An antibody Fv against a Campylobacter concisus periplasmic protein

The binder covered a largely helical surface of a periplasmic protein from Campylobacter concisus, where a hydrophobic patch lay among charged side chains and short loops. All structures and binding effects here are computational estimates that only experiments could confirm.

Target sequence, possibly a single domain: MKKVLLFLAVIALNVSAVTSEEVEKSWDNMVNAMAEMRPVYTMKYANELRNQCLKGENCLACEKFIKIPIAAAGLAKFSDSKLGTKLLGMVESYANKIYDHGCHKIGCKAICDLAK

Starting Fv: VH: QVQLQQSDAELVKPGASVKISCKASGYTITNYFIHWVKQKPEQGLEWIGYIYLKLGIVKYNEKFKGKATLTADKSSSTAYMQLNSLTSEDSAVYFCKMQGPGYWGQGTTLTVSS VL: DIVMTQSQKFMSTSLGNRVSVTCKASQNIRDGVAWFQQKPGQSPKTLIYSASTRASGVPDRFTGSGSGTDFTLTINNVQSEDLAEYFCQQIRQTPRTFGGGTKLEIK

Predicted structure:
Amino acid sequence: MKKVLLFLAVIALNVSAVTSEEVEKSWDNMVNAMAEMRPVYTMKYANELRNQCLKGENCLACEKFIKIPIAAAGLAKFSDSKLGTKLLGMVESYANKIYDHGCHKIGCKAICDLAK
Amino acid sequence: QVQLQQSDAELVKPGASVKISCKASGYTITNYFIHWVKQKPEQGLEWIGYIYLKLGIVKYNEKFKGKATLTADKSSSTAYMQLNSLTSEDSAVYFCKMQGPGYWGQGTTLTVSS
Amino acid sequence: DIVMTQSQKFMSTSLGNRVSVTCKASQNIRDGVAWFQQKPGQSPKTLIYSASTRASGVPDRFTGSGSGTDFTLTINNVQSEDLAEYFCQQIRQTPRTFGGGTKLEIK
């Protein structure tokens, strides 16, 4: 076996630092902030989920992130909050990156199914 | 004006279950987080949990897991809290509340008496 | 769980006075506090959220201040209808927790 191939395989196997526990914590924090109508904190944790998806190999982060538009549509009914609009804008601006990473790079079924 | 209308007071026996309702006028309740709060004069206010049906999210205070079950029905625009295995410690006023600075329901008094 | 402490269980004041209700969190919650008013025989009403933001319809004489662990609800020009119990709640994390309440008497 070639030392270079083994070294590259070890590097590739070590690319994901994001655990499902970390993803669930960021999701819970985002939902908690949404439950109190707190835009700054909601956006903070939504951005964490985005980064967890794009920087890792844990499909759960990408799957959680694509659920945000569902919540945003309901929350847009609150006047003056702007939280729904902010969430929709963030999701739209990263949609292609999330799809490319989630489906093409790490093979998340739920993300690939968005194209169907 | 948004109002949360709760079901009437309940008098029940120990061991029974009860289902308290919370209906929003003017809104589709499933678009919002609905919180539930217990109040006893000597023990103050306790947060039970919230439900957000749009994403299928239910979150409980660990103290109330197994005691309370939160559900909601989109077609009737009503949230529900079921309390199981009732004891005298469950006698309280129970409120539903809209998320954030939202309105509180009028409260439902539950009396558990033998 | 984050413990919210209202050290003043009872306060008494006169019409027109200024009164301050305090609340302390057991850990830093930034601005993650809400204040509620409960008049005798009624459900709670939201006064302040995120430490200092008044809810819709709340008079300007109610102000909230503080951050971190120490929070204050100030009632200026106290009116007779301010006879109530006042609660703080941390809204930073689950489970939400309430202070023990402060009962305000108006003489």

Numbering runs sequentially along each chain, and antibody residues are marked heavy or light. At the start, the heavy chain covered target V31, M34, A35, A71 and F78, while the light chain met target N32, E36, R38 and Y41. Each variant was made from the incumbent, the best design so far, and compared with it.

The first variant paired heavy L55F with heavy G100S. The leucine had packed against target W27, I70 and A71, and the glycine had made a backbone hydrogen bond to target A35. Predicted affinity fell sharply. No reliable pose emerged, so crowding by either larger residue was only a possibility.

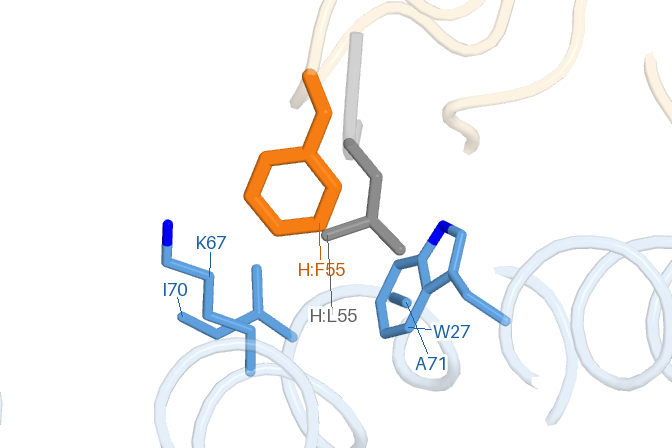
Heavy L55F near target W27, I70 and A71, with the old side chain gray, the new one orange and target residues blue. The close-ups each come from a single predicted structure, whose polar contacts are dashed; the description keeps to bonds found in a majority of the models.

Heavy N31Q and light D31N came next. The asparagine had rested on target G74, while the aspartate had formed a salt bridge with target R38 and a hydrogen bond to Y41. The pair was predicted to diminish binding greatly. The complex could not be modelled with confidence, though losing the charge opposite R38 was a plausible cause.

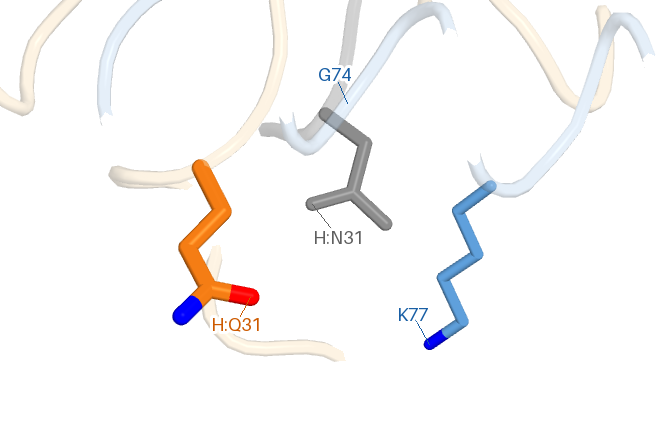
Heavy N31Q beside target G74 and K77.

Heavy N31D and heavy Y32F changed the residues lying against target G74 and F78, respectively. Predicted affinity rose, and this variant became the incumbent. Heavy D31 kept the G74 contact and added a salt bridge to target K77, while heavy F32 had no steady partner in this model. The new charge pair was the likelier benefit, but neither mutation was tested alone.

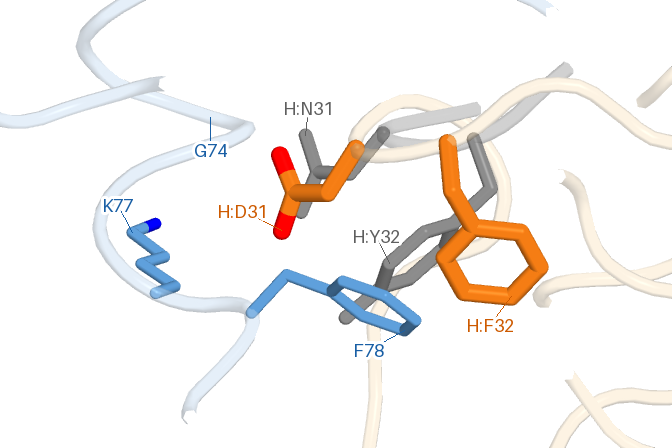
Heavy N31D and Y32F with target G74, K77 and F78.

Heavy Y27R replaced a ring packed against target K77 and F78, and heavy P101R replaced a proline that grazed target M37. Together they were predicted to diminish binding. Heavy R27 hydrogen-bonded to the K77 backbone, heavy R101 only brushed target D80, and heavy D31 left G74. Trading aromatic packing for positive charge near a lysine may have hurt.

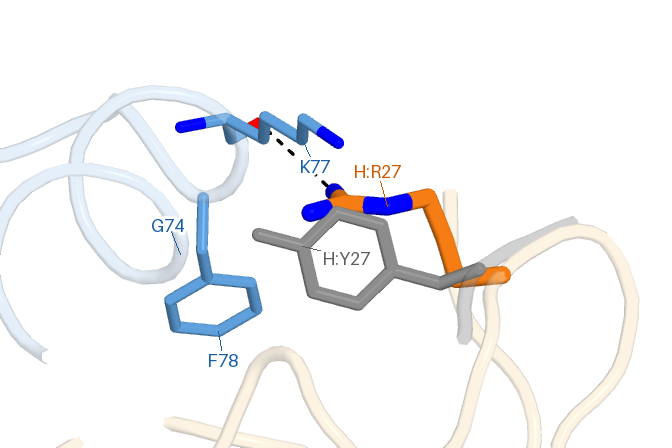
Heavy Y27R near target G74, K77 and F78.

Heavy Q99G was combined with light R96F. The glutamine had bonded to the target M34 backbone and packed on A35 and M37; the arginine had hydrogen-bonded to target N32 and formed a salt bridge with E36. The combination was predicted to boost binding and was carried forward. Light F96 packed on N32 and E36. Heavy G99 made little contact, but heavy G100 gained a hydrogen bond to E36 and heavy P101 settled on M37. Removing the glutamine may have let that loop sit closer, although the phenylalanine's share could not be separated.

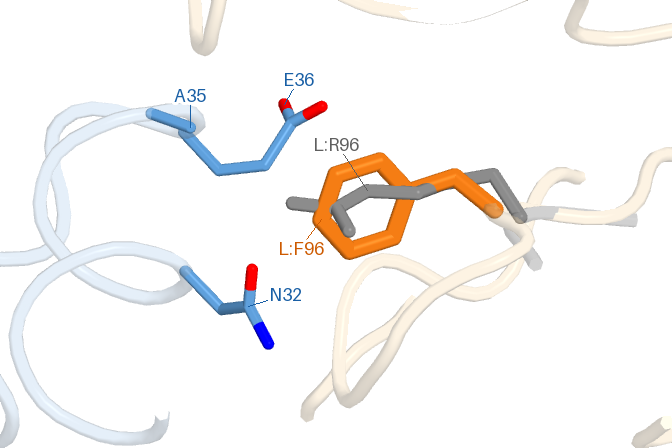
Light R96F against target N32, A35 and E36.

Heavy Y50H and light D31Y altered a tyrosine touching target V31, N32 and A35 and the aspartate facing target R38 and Y41. A steep fall in predicted affinity followed. Without a dependable pose the cause stayed uncertain, but R38 had again been denied an acidic partner.

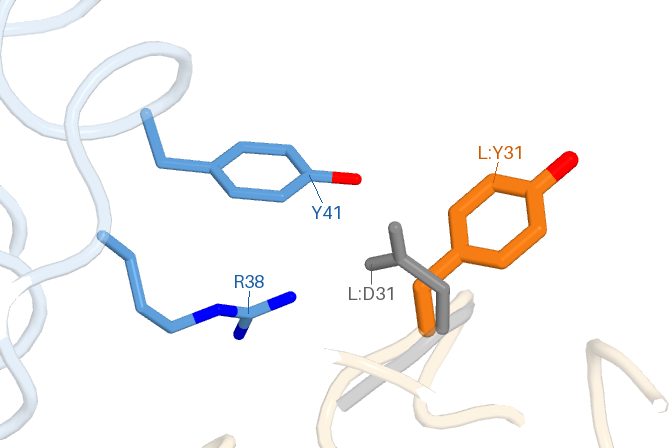
Light D31Y, superposed on the earlier pose, beside target R38 and Y41.

Heavy G99K, made alone, put a long side chain where glycine had skimmed target A35, E36 and M37. It was predicted to diminish binding severely. The lysine packed on A35 and formed a salt bridge with E36, but heavy M98, G100 and P101 lost contacts with target F78, E36 and M37. Its bulk apparently cost the loop more than the charge pair returned.

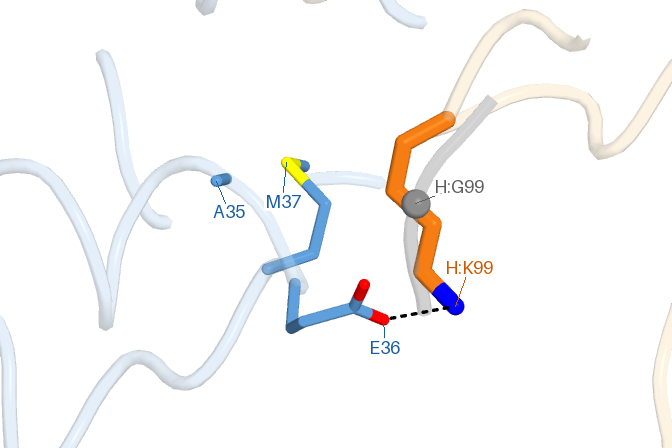
Heavy G99K near target A35, E36 and M37.

Heavy F33L changed the ring spanning target V31, M34 and A35. Predicted affinity dropped a long way. Leucine reached only A35, suggesting that this hydrophobic patch needed the breadth of an aromatic side chain.

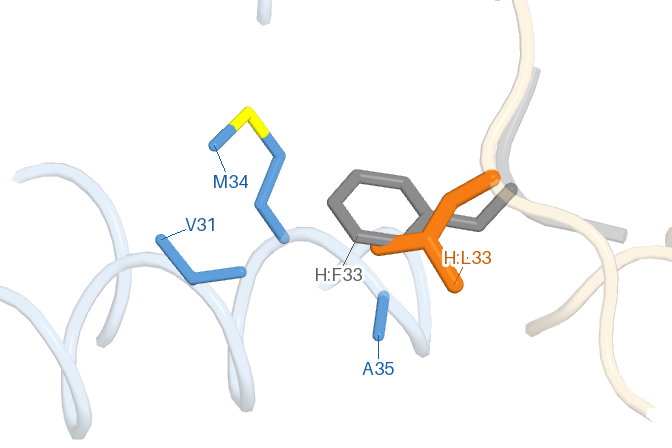
Heavy F33L over target V31, M34 and A35.

Heavy L55I and light F96L reshaped residues that had packed on target W27, I70 and A71 and on target N32 and E36, respectively. The variant was predicted to bind far more weakly. Heavy I55 lost W27, and light L96 scarcely reached E36. Both remained hydrophobic, so shape and reach were probably at issue.

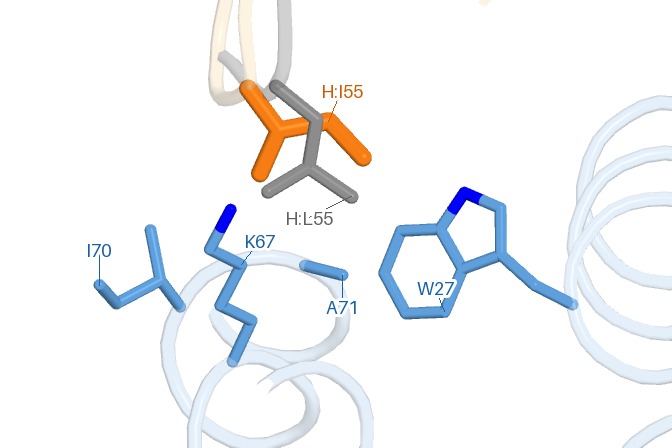
Heavy L55I with target W27, I70 and A71.

Heavy D31L removed the acid that met target G74 and K77, while heavy G100L added bulk where the backbone had bonded to target E36. Predicted affinity fell heavily. No trustworthy pose was found; either the missing salt bridge or a crowded loop could have been responsible.

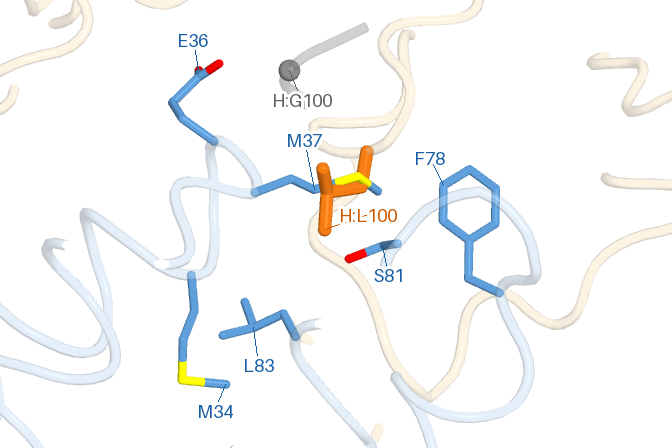
Heavy G100L, superposed on the earlier pose, among target E36, M37 and F78.

Heavy D31N neutralized the partner of target K77, and heavy Y52H replaced a tyrosine that packed and hydrogen-bonded at target A71. These mutations were predicted to diminish binding greatly. The histidine kept the hydrogen bond without the packing, while heavy N31 moved to target M37 and heavy F32 left F78 for A73 and G74. The shift suggested that the salt bridge, the larger ring or both had held this edge in place.

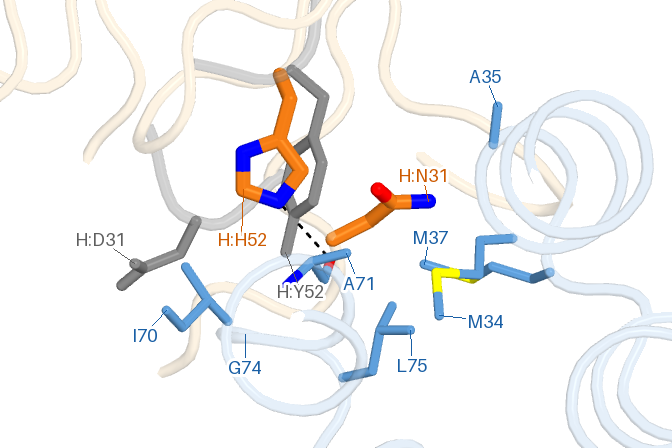
Heavy D31N and Y52H near target M37, A71 and G74, with the old binder superposed on the new pose.

Heavy Y27R was next paired with heavy G100N. By then the tyrosine only brushed target K77, F78 and S79, and the glycine backbone bonded to target E36. Predicted affinity was much lower. Heavy R27 bonded to the K77 backbone and heavy N100 to E36, but the heavy D31 salt bridge and heavy P101 packing disappeared. The new bonds seemed to come at the expense of neighboring contacts.

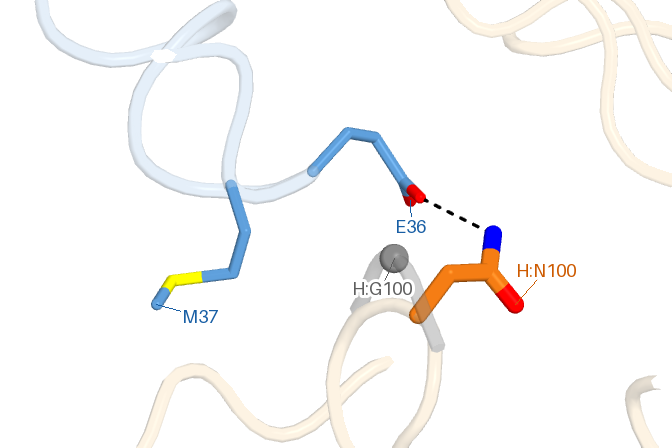
Heavy G100N beside target E36 and M37.

Light R30E reversed a charge that had sat against target Y41, close to the positive R38 and K44. This single mutation was predicted to boost binding, and the variant took over as incumbent. Glutamate kept the Y41 packing, formed a salt bridge with R38 and hydrogen-bonded to target Y45. Turning repulsion into attraction probably explained the gain. Elsewhere heavy K97 paired with target E36, though a few other contacts were lost.

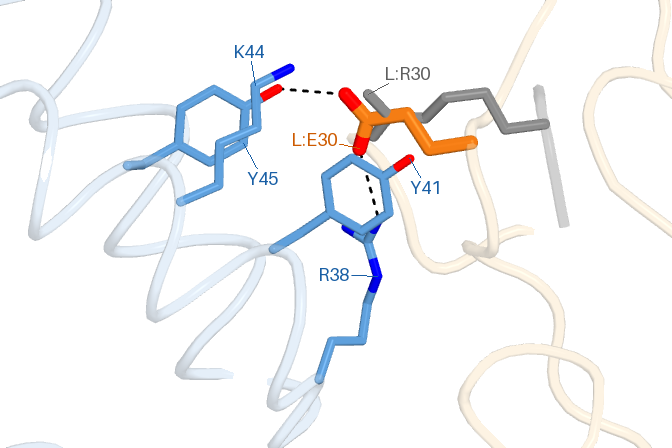
Light R30E among target R38, Y41, K44 and Y45.

Heavy G99L and light I29K changed residues in faint contact with target A35, E36 and M37 and with target R38, respectively. Predicted affinity fell steeply. The leucine packed on all three of its neighbors, but heavy G100 lost both hydrogen bonds to E36, again pointing to a shortage of room. Light K29 remained marginal, and its contribution was unknown.

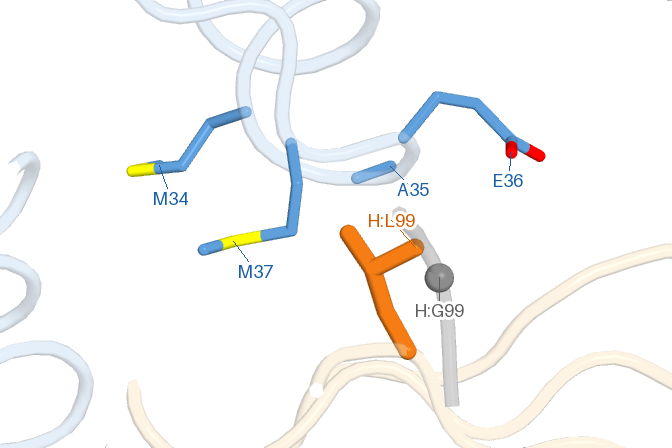
Heavy G99L against target A35, E36 and M37.

Heavy K54R and heavy I57V altered residues packed on target I70 and V31, respectively. Predicted affinity was essentially unchanged, and the incumbent stayed. The arginine bonded to the I70 backbone and packed on target A73 and G74, still near the like-charged K77, while the valine lost steady contact. Gains and losses may have cancelled.

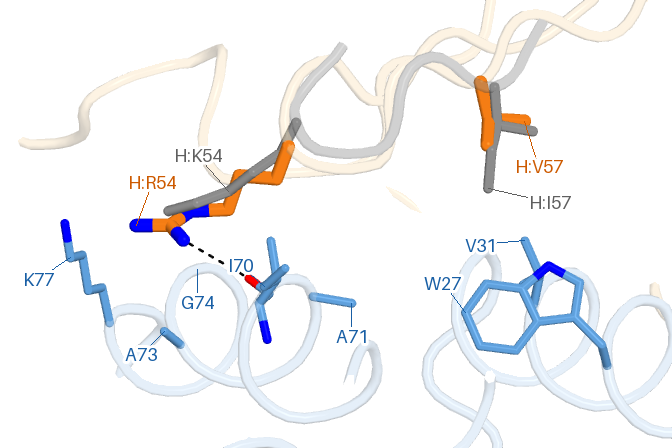
Heavy K54R and I57V near target V31, I70, G74 and K77.

Heavy G100A and light D31L replaced the glycine doubly hydrogen-bonded to target E36 and the aspartate contacting target R38 and Y41. They were predicted to diminish binding substantially, to well below the incumbent's level. The alanine packed on E36 but kept only one bond, and the leucine hardly met R38. Both losses plausibly mattered.

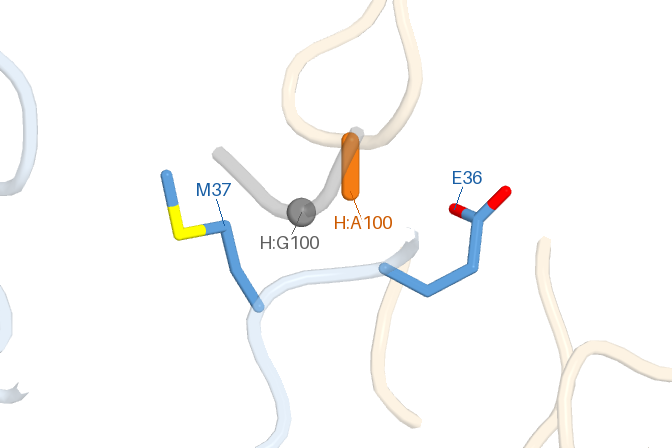
Heavy G100A next to target E36 and M37.

Light E30D shortened the acid that engaged target R38, Y41 and Y45. Predicted affinity fell. Aspartate retained only the Y41 packing, so the charge apparently needed glutamate's extra methylene to reach its partners.

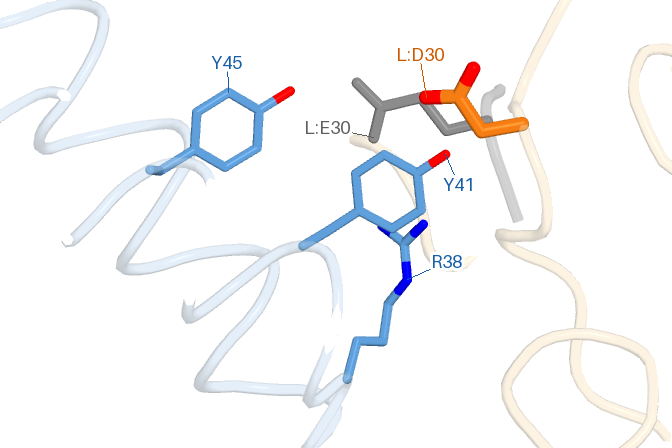
Light E30D with target R38, Y41 and Y45.

The best design carried heavy N31D, Y32F and Q99G with light R30E and R96F. It had a confidently modelled interface and was predicted to bind far better than the starting Fv.

Final Fv: VH: QVQLQQSDAELVKPGASVKISCKASGYTITDFFIHWVKQKPEQGLEWIGYIYLKLGIVKYNEKFKGKATLTADKSSSTAYMQLNSLTSEDSAVYFCKMGGPGYWGQGTTLTVSS VL: DIVMTQSQKFMSTSLGNRVSVTCKASQNIEDGVAWFQQKPGQSPKTLIYSASTRASGVPDRFTGSGSGTDFTLTINNVQSEDLAEYFCQQIRQTPFTFGGGTKLEIK

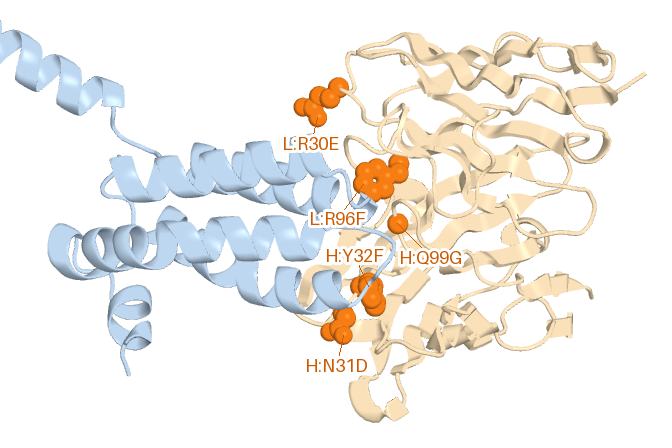
The final complex, with the target pale blue, the binder pale orange and side chains that differ from the start as orange spheres.

The predictions favored acids opposite the target's basic residues: glutamate at light 30 and aspartate at light 31 for R38, and aspartate at heavy 31 for K77. They favored a broad aromatic at heavy 33 over target V31, M34 and A35, phenylalanine at light 96 against target N32 and E36, and leucine at heavy 55 against target W27 and I70. Glycines at heavy 99 and 100 appeared to let the backbone approach target E36. The evidence was firmest for light 30, heavy 33 and heavy 99, which were each mutated alone; the other preferences rested on paired mutations. The changes to avoid were bulk at those glycines, smaller residues in place of the interface rings, positive charge near target R38, and neutralizing or shortening the acids that reached it.